The target is a DUF6873 domain-containing protein from Oscillospiraceae: MKRILETPLLPQGKATVAVSSEAVDTIKALKRTGYDVFEIEPNSKLSSPVASHPDCNLLQLDKKTFVCDEDVTPSLISCIEKSNIVNKLTIGKETINDEQVKVYSEKISSPYPGEAAINVKKLDNCIVCNTKYISSSVQAYAAANDLNLYHCNQGYVGCSSVLVNQVAAITDDDSVYETFRRIGLDCLKLSKGQIKLSGYSYGFIGGCCGFIDRNLIAFNGKLSTHGDADKIKSFLSKYNVNYIELSDEPLTDIGGLVPILEEL

The starting binder is a nanobody, numbered sequentially rather than by an antibody scheme: QVQLVESGGALVQPGGSLRLSCAASGFTVSTKWIRWYRQAPGKEREWVAGMYPKDNLKSYEDSVKGRFTISRDDARNTVYLQMNSLKPEDTAVYYCNVWVKGDYWGQGTQVTVSS

Backbone model:
């Protein structure tokens, strides 16, 4: 029996993983490894390569709340309804009902910074984001739930970071690193330029990985292609997090591997 | 009313040890993310250590790892910072902090590491 993740980004069991529909080999690798995949179809308002990136199109705020692009909303609802989740869905409402799953539908569009409207990092008690760029749904959610919004200059906070647990993170961005450290996270800072992204000089660490199971991160490529591979492995080991590599190719940013449902 | 009161700051020699206390009222320490910060003269306040309520998760700033330990006494509603192998660079006013519908800070306690 499946449920929506109790803790966003940090599954307690075998996850259903949101992945760019354009990452065909990654989807095959996940399915072959035994994980269900929710494919994110391209958002018609976003430019390549980010049009189907989960971290630009889909955000879980808590066990009952999603924010996503309007092009993604129908398929997300279908995915949730096919699970053993009995809560009634509410679409387009700003109000949160404790007994209902809410999906706030947004229009997320290019150019930057519009692309970053929901590209945030949600922790239990706060949200790390560029507070000038985030959607009104995220702002309203934070206010309604007494969550602090911690500002950083980087708009792509979700893409540029990996939440290892509630007190530990990895990032390849300087301003995200400084913000995580300021708010009290143990944070590993990586060298930039180590992650492939189609059409760009480089992508971000958070865009090439994500948790797929309790204490298990999947990487979209081979860690040894990253100059800081040993530091990444050591940091994950420090927090008892295991990893798998979905291919022998260089680490490639596909907008993340975003868990949305879990099976205990 | 949310209140935090730090104590235990003192003058200590390099290599010495000190234990700071943060007595809390108006909330239960075991349910909140509680953090220690410090501010040296002429510098910005910086994070030192934190204790997250679930799974007994703790985190430390790099310069204090292995020397400082954060802990909690739920019966006394108090958070501690055990500081060992103190260095002159640790000289600062130490503050505890919590978020409970807003940021709350204690008054701070002065730690001075000097020969």
């Amino acid at each position: 029996m499946k449920r929506i993740l109790e803790t966003p980004l940090l599954p307690q069991g075998k996850a259903t993983v949101a992945v760019s529909s354009e990452a065909v080999d990654t989807i095959k690798a996940l399915k072959r490894t035994g994980y269900d995949v929710f494919e994110i179809e391209p958002n018609s308002k976003l430019s390549s390569p980010v049009a189907s990136h989960p971290d630009c199109n889909l955000l879980q705020l808590d066990k009952k709340t999603f924010v996503c692009d309007e092009d993604v909303t129908p398929s997300l609802i279908s995915c949730i309804e096919k699970s053993n989740i009995v809560n009634k869905l509410t679409i387009g409402k700003e109000t949160i009902n404790d007994e209902q799953v809410k999906v706030y539908s947004e229009k997320i569009s290019s150019p930057y910074p519009g692309e970053a409207a929901i590209n945030v990092k949600k922790l239990d008690n706060c949200i790390v984001c560029n507070t000038k760029y985030i959607s009104s749904s995220v702002q309203a959610y934070a206010a309604a739930n007494d969550l602090n919004l911690y500002h950083c200059n980087q708009g792509y906070v979700g893409c540029s970071s990996v939440l290892v647990n509630q007190v530990a993170a990895i990032t390849d961005d300087d301003s995200v690193y400084e913000t995580f450290r300021r708010i009290g996270l143990d944070c590993l800072k990586l060298s930039k330029g180590q992650i492939k992204l189609s059409g760009y000089s480089y992508g971000f660490i958070g865009g090439c990985c994500g948790f797929i199971d309790r204490n298990l991160i999947a990487f979209n490529g081979k860690l040894s292609t990253h100059g800081d591979a040993d530091k990444i492995k050591s940091f994950l080991s420090k927090y008892n997090v295991n990893y798998i590599e979905l291919s022998d190719e260089p680490l490639t940013d596909i907008g993340g591997l975003v868990p949305i449902l879990e099976e205990l | 009313q949310v209140q935090l009161v730090e104590s235990g700051g003192a003058l200590v020699q390099p290599g010495g040890s000190l234990r700071l206390s943060c007595a809390a009222s108006g909330f239960t320490v075991s349910t909140k993310w509680i953090r220690w910060y410090r501010q040296a003269p002429g510098k910005e306040r910086e994070w030192v250590a934190g204790m997250y309520p679930k799974d007994n998760l703790k985190s430390y700033e790099d310069s204090v790892k292995g020397r400082f330990t954060i802990s909690r006494d739920d019966a006394r509603n108090t958070v501690y910072l055990q500081m060992n192998s103190l260095k002159p660079e640790d000289t600062a006013v130490y503050y505890c902090n919590v978020w409970v519908k807003g940021d709350y800070w204690g008054q701070g306690t002065q730690v001075t590491v000097s020969s």

The site centres on target residues Arg181 to Asp186, where a helix ends and exposes its backbone beside Val167. Binder Trp33 and Trp47 lie against this stretch, while Arg35, Tyr37 and Ser59 hydrogen-bond to its main chain. Nearby, Tyr52 and Lys54 of the binder's CDR2 loop engage target Asp124, and CDR3 meets target Asp146 to Asn148. All structures and outcomes here are computed predictions, untested by experiment.

## Candidate 1: L57Q and K58Y

Modeling suggests that, upon L57Q and K58Y in CDR2, the binder loses affinity. Leu57 rests against target Val167; glutamine extends this contact to Asn165 and Gln166, hydrogen-bonding to the latter's backbone. Binder position 58 only grazes the target with either side chain. The added contacts do not explain the loss, and the starting design remains the current lead.

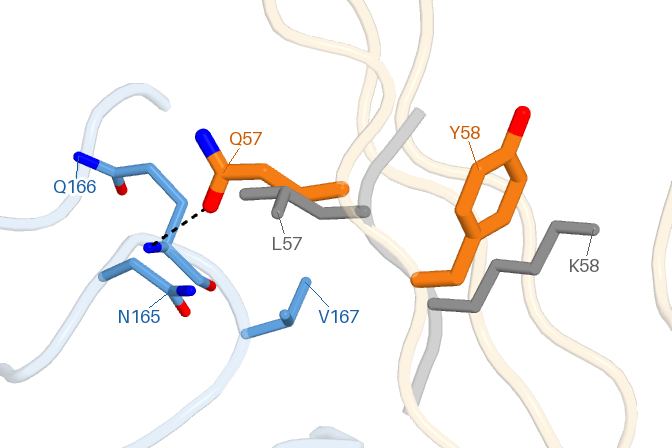
L57Q and K58Y, with old side chains in gray, new ones in orange, and target Asn165, Gln166 and Val167 in blue. These views use one predicted model apiece and draw its polar contacts as dashes; only those that persist from model to model count as bonds in the text.

## Candidate 2: T31E and W99L

With T31E in CDR1 and W99L in CDR3, the predicted affinity rises. Position 31 makes no lasting contact before or after. Leu99 gives up the tryptophan's hydrogen bond to the target Asp146 backbone and settles against Asn125 and Asn148, while binder Asp103 gains hydrogen bonds to target Asn148 and Tyr150. The smaller side chain may let the loop seat better. Both replacements are carried forward.

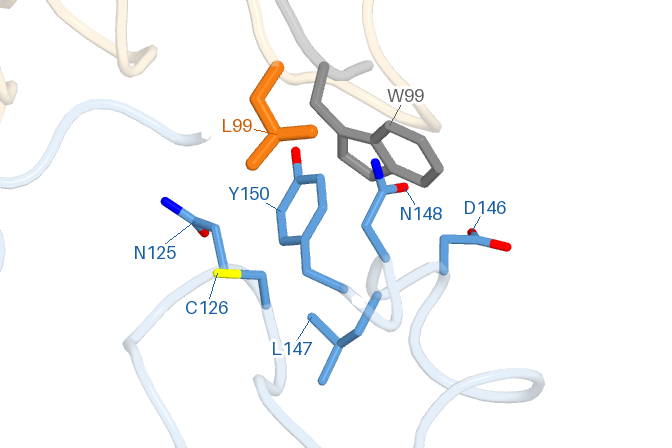
W99L beside target Asn125, Asp146, Asn148 and Tyr150.

## Candidate 3: Y52R and L57A

It seems from the prediction that the Y52R, L57A variant binds far less strongly than the current lead. It cannot be placed reliably on the target. In the lead's CDR2, Tyr52 hydrogen-bonds to target Asp124 and lies against Gln166 and Val167, with Leu57 also covering Val167. Arginine could pair with an aspartate, but losing the ring and shortening the leucine probably strip this patch of its packing.

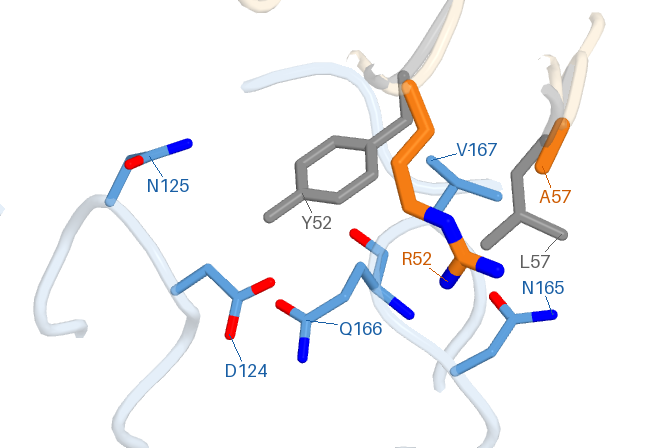
Y52R and L57A laid onto the earlier pose, near target Asp124, Gln166 and Val167.

## Candidate 4: G102D and D103V

If G102D and D103V are applied to CDR3, binding is expected to drop sharply. Gly102's backbone hydrogen bond to target Asn148 disappears, and Asp102 finds no stable partner. Val103 merely brushes target Tyr150 and cannot reproduce the aspartate's hydrogen bonds to it and Asn148. Either replacement could loosen the loop from this polar strand.

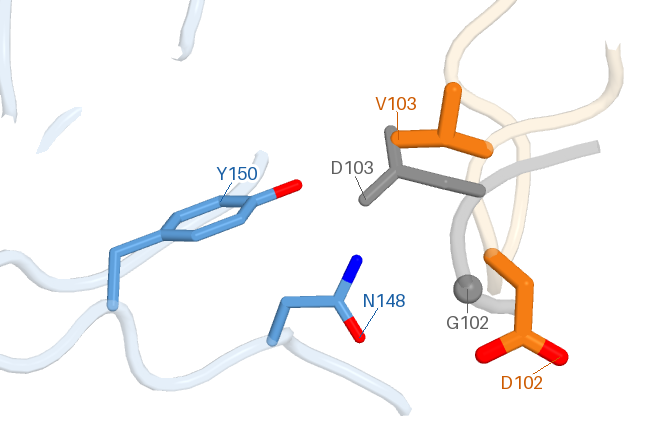
G102D and D103V beside target Asn148 and Tyr150.

## Candidate 5: K101N and D103I

The CDR3 pair K101N and D103I is predicted to be much looser than the current lead. Lys101's salt bridge with target Asp146 gives way to a backbone hydrogen bond from Asn101 to target Asn148. Binder position 103 trades its hydrogen bonds for nonpolar contact with target Ile183, apparently a poor exchange.

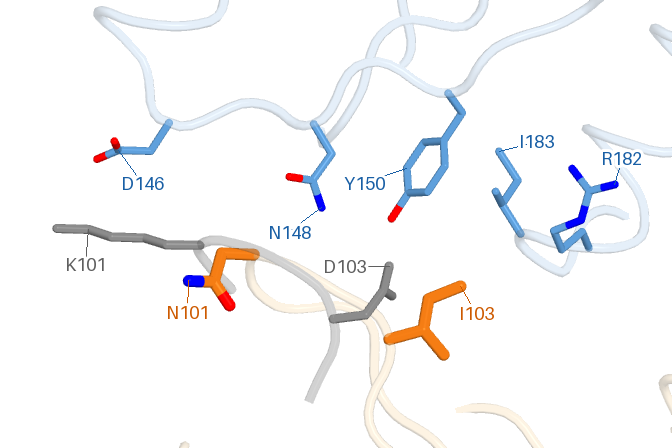
K101N and D103I with target Asp146, Asn148, Tyr150 and Ile183.

## Candidate 6: S59P and K101N

Modeling suggests that, upon S59P in CDR2 and K101N in CDR3, the binder roughly retains its affinity. Pro59 stays against target Val167 but loses serine's hydrogen bond to the Gly184 backbone. Asn101 still touches target Asp146, without the salt bridge. That bridge thus looks dispensable, which points to D103I as the likelier cause of the previous loss. The current lead is unchanged.

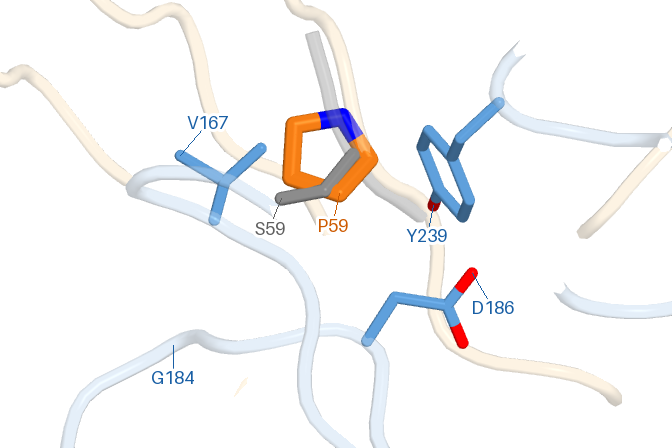
S59P beside target Val167, Gly184, Asp186 and Tyr239.

## Candidate 7: D55E and L99W

With D55E in CDR2 and L99W in CDR3, the computed affinity falls. Neither acid at position 55 engages the target steadily. The restored Trp99 regains its bond to the target Asp146 backbone, but binder Asp103 lets go of target Asn148 and Tyr150. This mirrors candidate 2 and strengthens the inference that tryptophan here interferes with the rest of the loop.

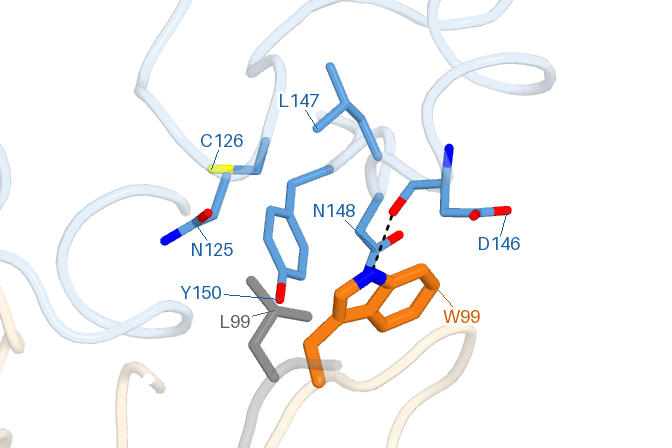
L99W among target Asn125, Asp146, Asn148 and Tyr150.

## Candidate 8: K58I and S59Y

The K58I, S59Y variant appears, as modelled, to bind more strongly than the current lead. In CDR2, Tyr59 keeps serine's hydrogen bond to the target Gly184 backbone and spreads its ring over Val167, Gly184, Leu185 and Tyr239. Ile58 has no persistent contact, so the tyrosine is the more plausible contributor, though it is not tested alone. Binder Tyr37 also gains a bond to target Gly184, and binder Asp62 a salt bridge with target Lys238. This candidate becomes the current lead.

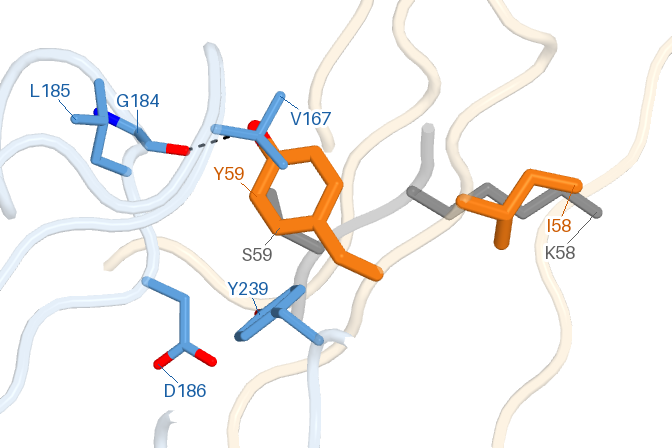
K58I and S59Y with target Val167, Gly184, Leu185 and Tyr239.

## Candidate 9: L99Y and D103Y

If L99Y and D103Y are applied, predicted binding goes down steeply. No dependable arrangement of the complex emerges. In the current lead, Leu99 touches target Asn125 and Asp103 hydrogen-bonds to target Tyr150; bulky rings in their place may crowd CDR3 off this surface.

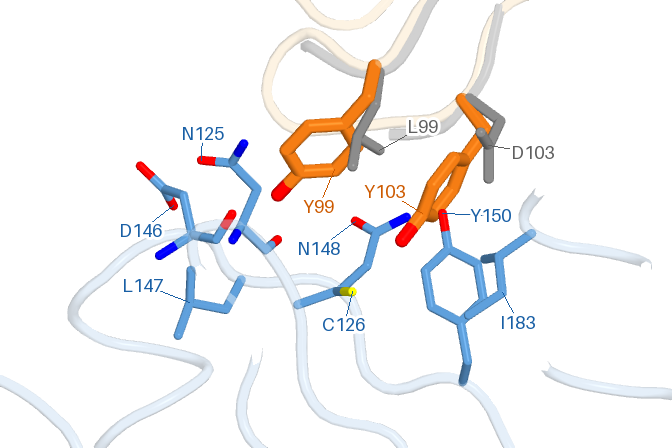
L99Y and D103Y superposed on the earlier pose, near target Asn125, Asn148 and Tyr150.

## Candidate 10: Y52D and D103N

The prediction flags Y52D with D103N as probably far looser than the current lead. Its binding geometry is unresolved. Asp52 removes the binder's ring and would put a negative charge near target Asp124, the tyrosine's former partner. Asn103 could in principle still bond to target Tyr150, though as a weaker acceptor than aspartate.

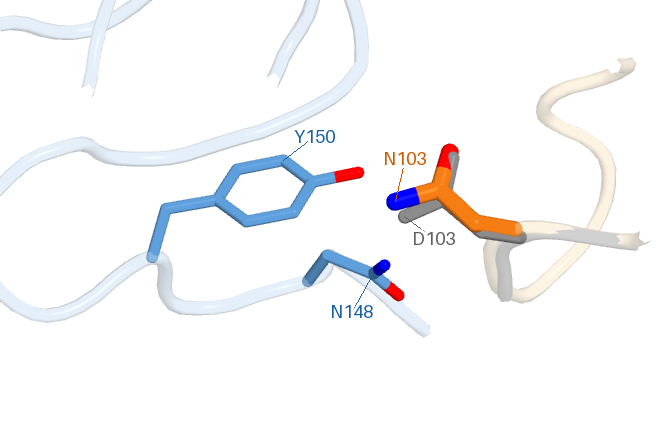
D103N laid onto the earlier pose, beside target Asn148 and Tyr150.

## Candidate 11: R35L and Y52I

Modeling suggests that, upon R35L in CDR1 and Y52I in CDR2, the binder loses much of its affinity. In the current lead, Arg35 donates a hydrogen bond to the target Ile183 backbone, as Tyr52 does to the side chain of target Asp124. Aliphatic side chains can do neither, which may be why the candidate finds no convincing fit.

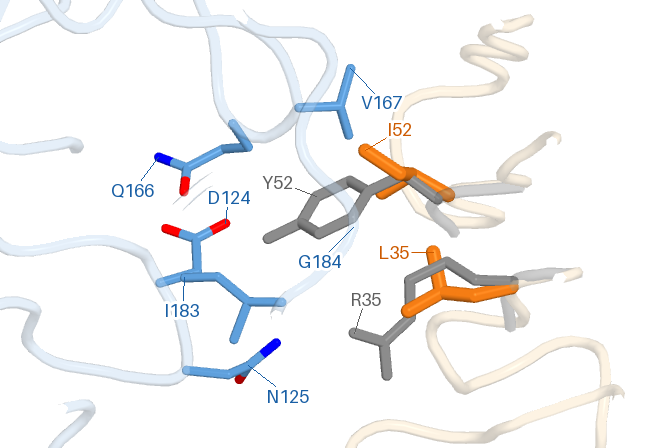
R35L and Y52I overlaid on the earlier pose, with target Asp124, Val167 and Ile183.

## Candidate 12: Y59F and L99M

With Y59F and L99M, the predicted affinity falls a long way. Lacking the hydroxyl, Phe59 loses the bond to the target Gly184 backbone and leaves Leu185 and Tyr239, touching Val167 and Asp186. Binder Tyr37 loses its bond to Gly184 too. Met99 keeps target Asn125 and adds Cys126 and Tyr150. The hydroxyl may hold the ring in place, but Pro59 lacks the same bond without evident cost, and methionine may share the blame.

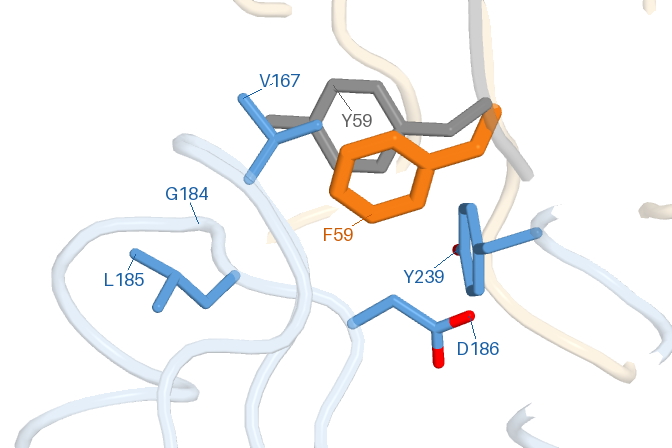
Y59F beside target Val167, Gly184, Leu185, Asp186 and Tyr239.

## Candidate 13: W33S and D103Q

It seems that the W33S, D103Q variant has far lower predicted affinity than the current lead. Its placement is uncertain. Serine in CDR1 is probably too small to replace Trp33 against target Leu185, and the longer, neutral Gln103 may miss the aspartate's hydrogen bond to target Tyr150.

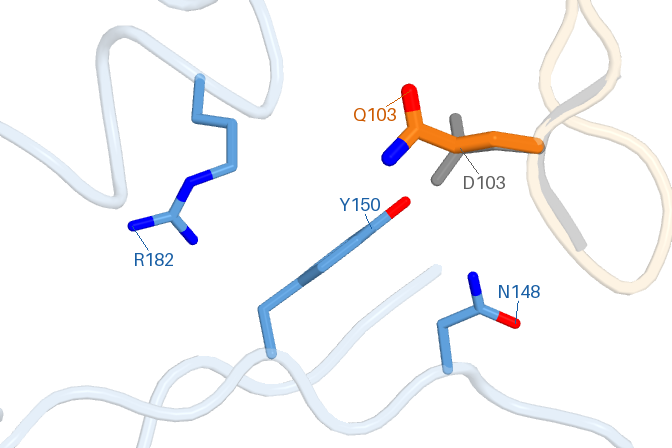
D103Q superposed on the earlier pose, near target Asn148, Tyr150 and Arg182.

## Candidate 14: R35F and Y59V

If R35F and Y59V are applied, binding is expected to weaken greatly. The replacements remove the side chains that hydrogen-bond to the target backbone at Ile183 and Gly184, and valine offers much less surface than tyrosine. A lost grip on the helix end is plausible, although there is no trustworthy structure to confirm it.

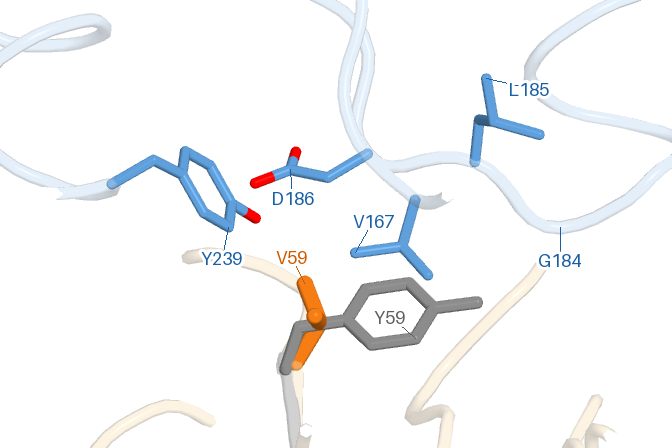
Y59V laid onto the earlier pose, with target Val167, Gly184 and Tyr239.

## Candidate 15: Y52P and D103S

Y52P with D103S is flagged in modeling as probably much looser than the current lead. The new contacts cannot be assigned with confidence. Proline lacks the ring and hydroxyl that Tyr52 presents to target Asp124 and may distort CDR2, while Ser103 may fall short of target Tyr150.

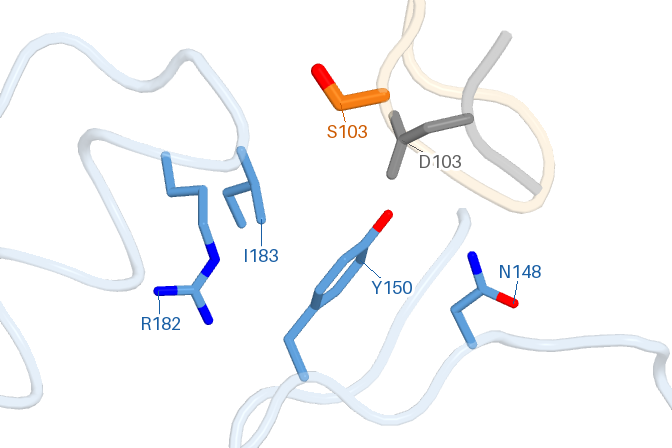
D103S with target Asn148, Tyr150, Arg182 and Ile183.

## Candidate 16: D55I, L57I and I58E

Modeling suggests that, upon D55I, L57I and I58E in CDR2, the binder gains affinity. Ile57 preserves leucine's contact with target Val167 and also reaches Tyr239. Position 55, previously without a steady partner, now skims target Asn165 and Gln166, while position 58 stays clear. A closer nonpolar fit may account for the gain, but the individual effects are not separated. All three replacements enter the current lead.

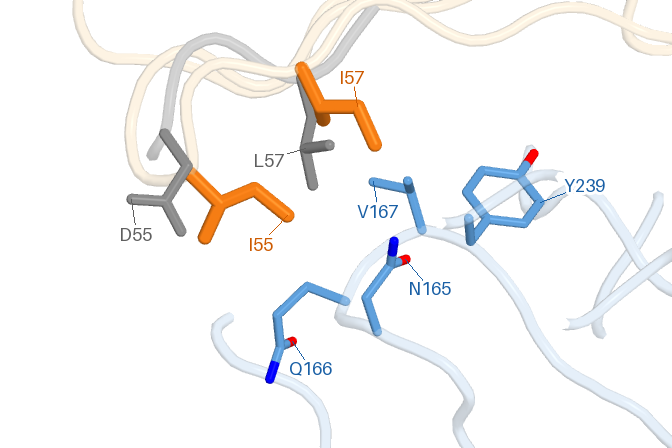
D55I and L57I beside target Asn165, Gln166, Val167 and Tyr239.

## Candidate 17: Y52F, K101R and D103R

With Y52F, K101R and D103R, the computed affinity drops markedly. No well-defined complex results. Phe52 keeps the ring but cannot make tyrosine's hydrogen bonds to target Asp124 and Asn125. Arg101 conserves the charge facing target Asp146, whereas Arg103 reverses the charge beside target Tyr150, so positions 52 and 103 are the likelier sources of the loss.

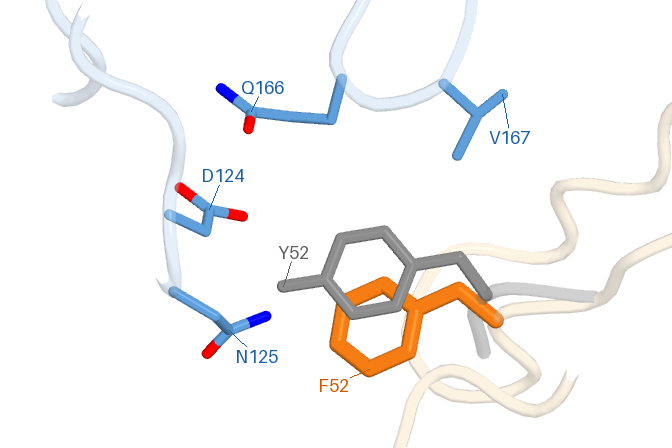
Y52F overlaid on the earlier pose, near target Asp124, Asn125, Gln166 and Val167.

## What the target asks of a binder

The best design is candidate 16, predicted to bind far more strongly than the start, with a confidently modelled interface. It carries T31E, D55I, L57I, K58E, S59Y and W99L.

Its sequence is: QVQLVESGGALVQPGGSLRLSCAASGFTVSEKWIRWYRQAPGKEREWVAGMYPKINIEYYEDSVKGRFTISRDDARNTVYLQMNSLKPEDTAVYYCNVLVKGDYWGQGTQVTVSS

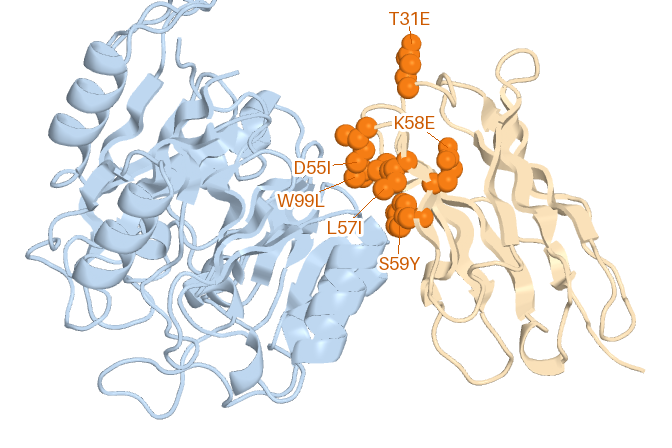
The final complex, with the target pale blue, the binder pale orange and side chains that differ from the start as orange spheres.

The predictions favor a binder that combines aromatic packing with hydrogen bonds to the target backbone from Arg182 to Gly184. Binder Arg35, Tyr37 and Tyr59 supply the donors, Trp33 and Trp47 add surface, and a branched nonpolar residue at 57 covers target Val167 and Tyr239. On the flanks, they favor Tyr52 facing target Asp124, a compact leucine at 99 against target Asn125, and Asp103 accepting a hydrogen bond from target Tyr150. Binder positions 58 and 101 appear more permissive.

They disfavor large rings at binder position 99, nonpolar residues at 35, and phenylalanine or valine in place of Tyr59. Every candidate that replaces Tyr52 or Asp103 is predicted to bind far more weakly. Because the replacements always come in combination, these preferences remain inferences, best supported where different candidates agree.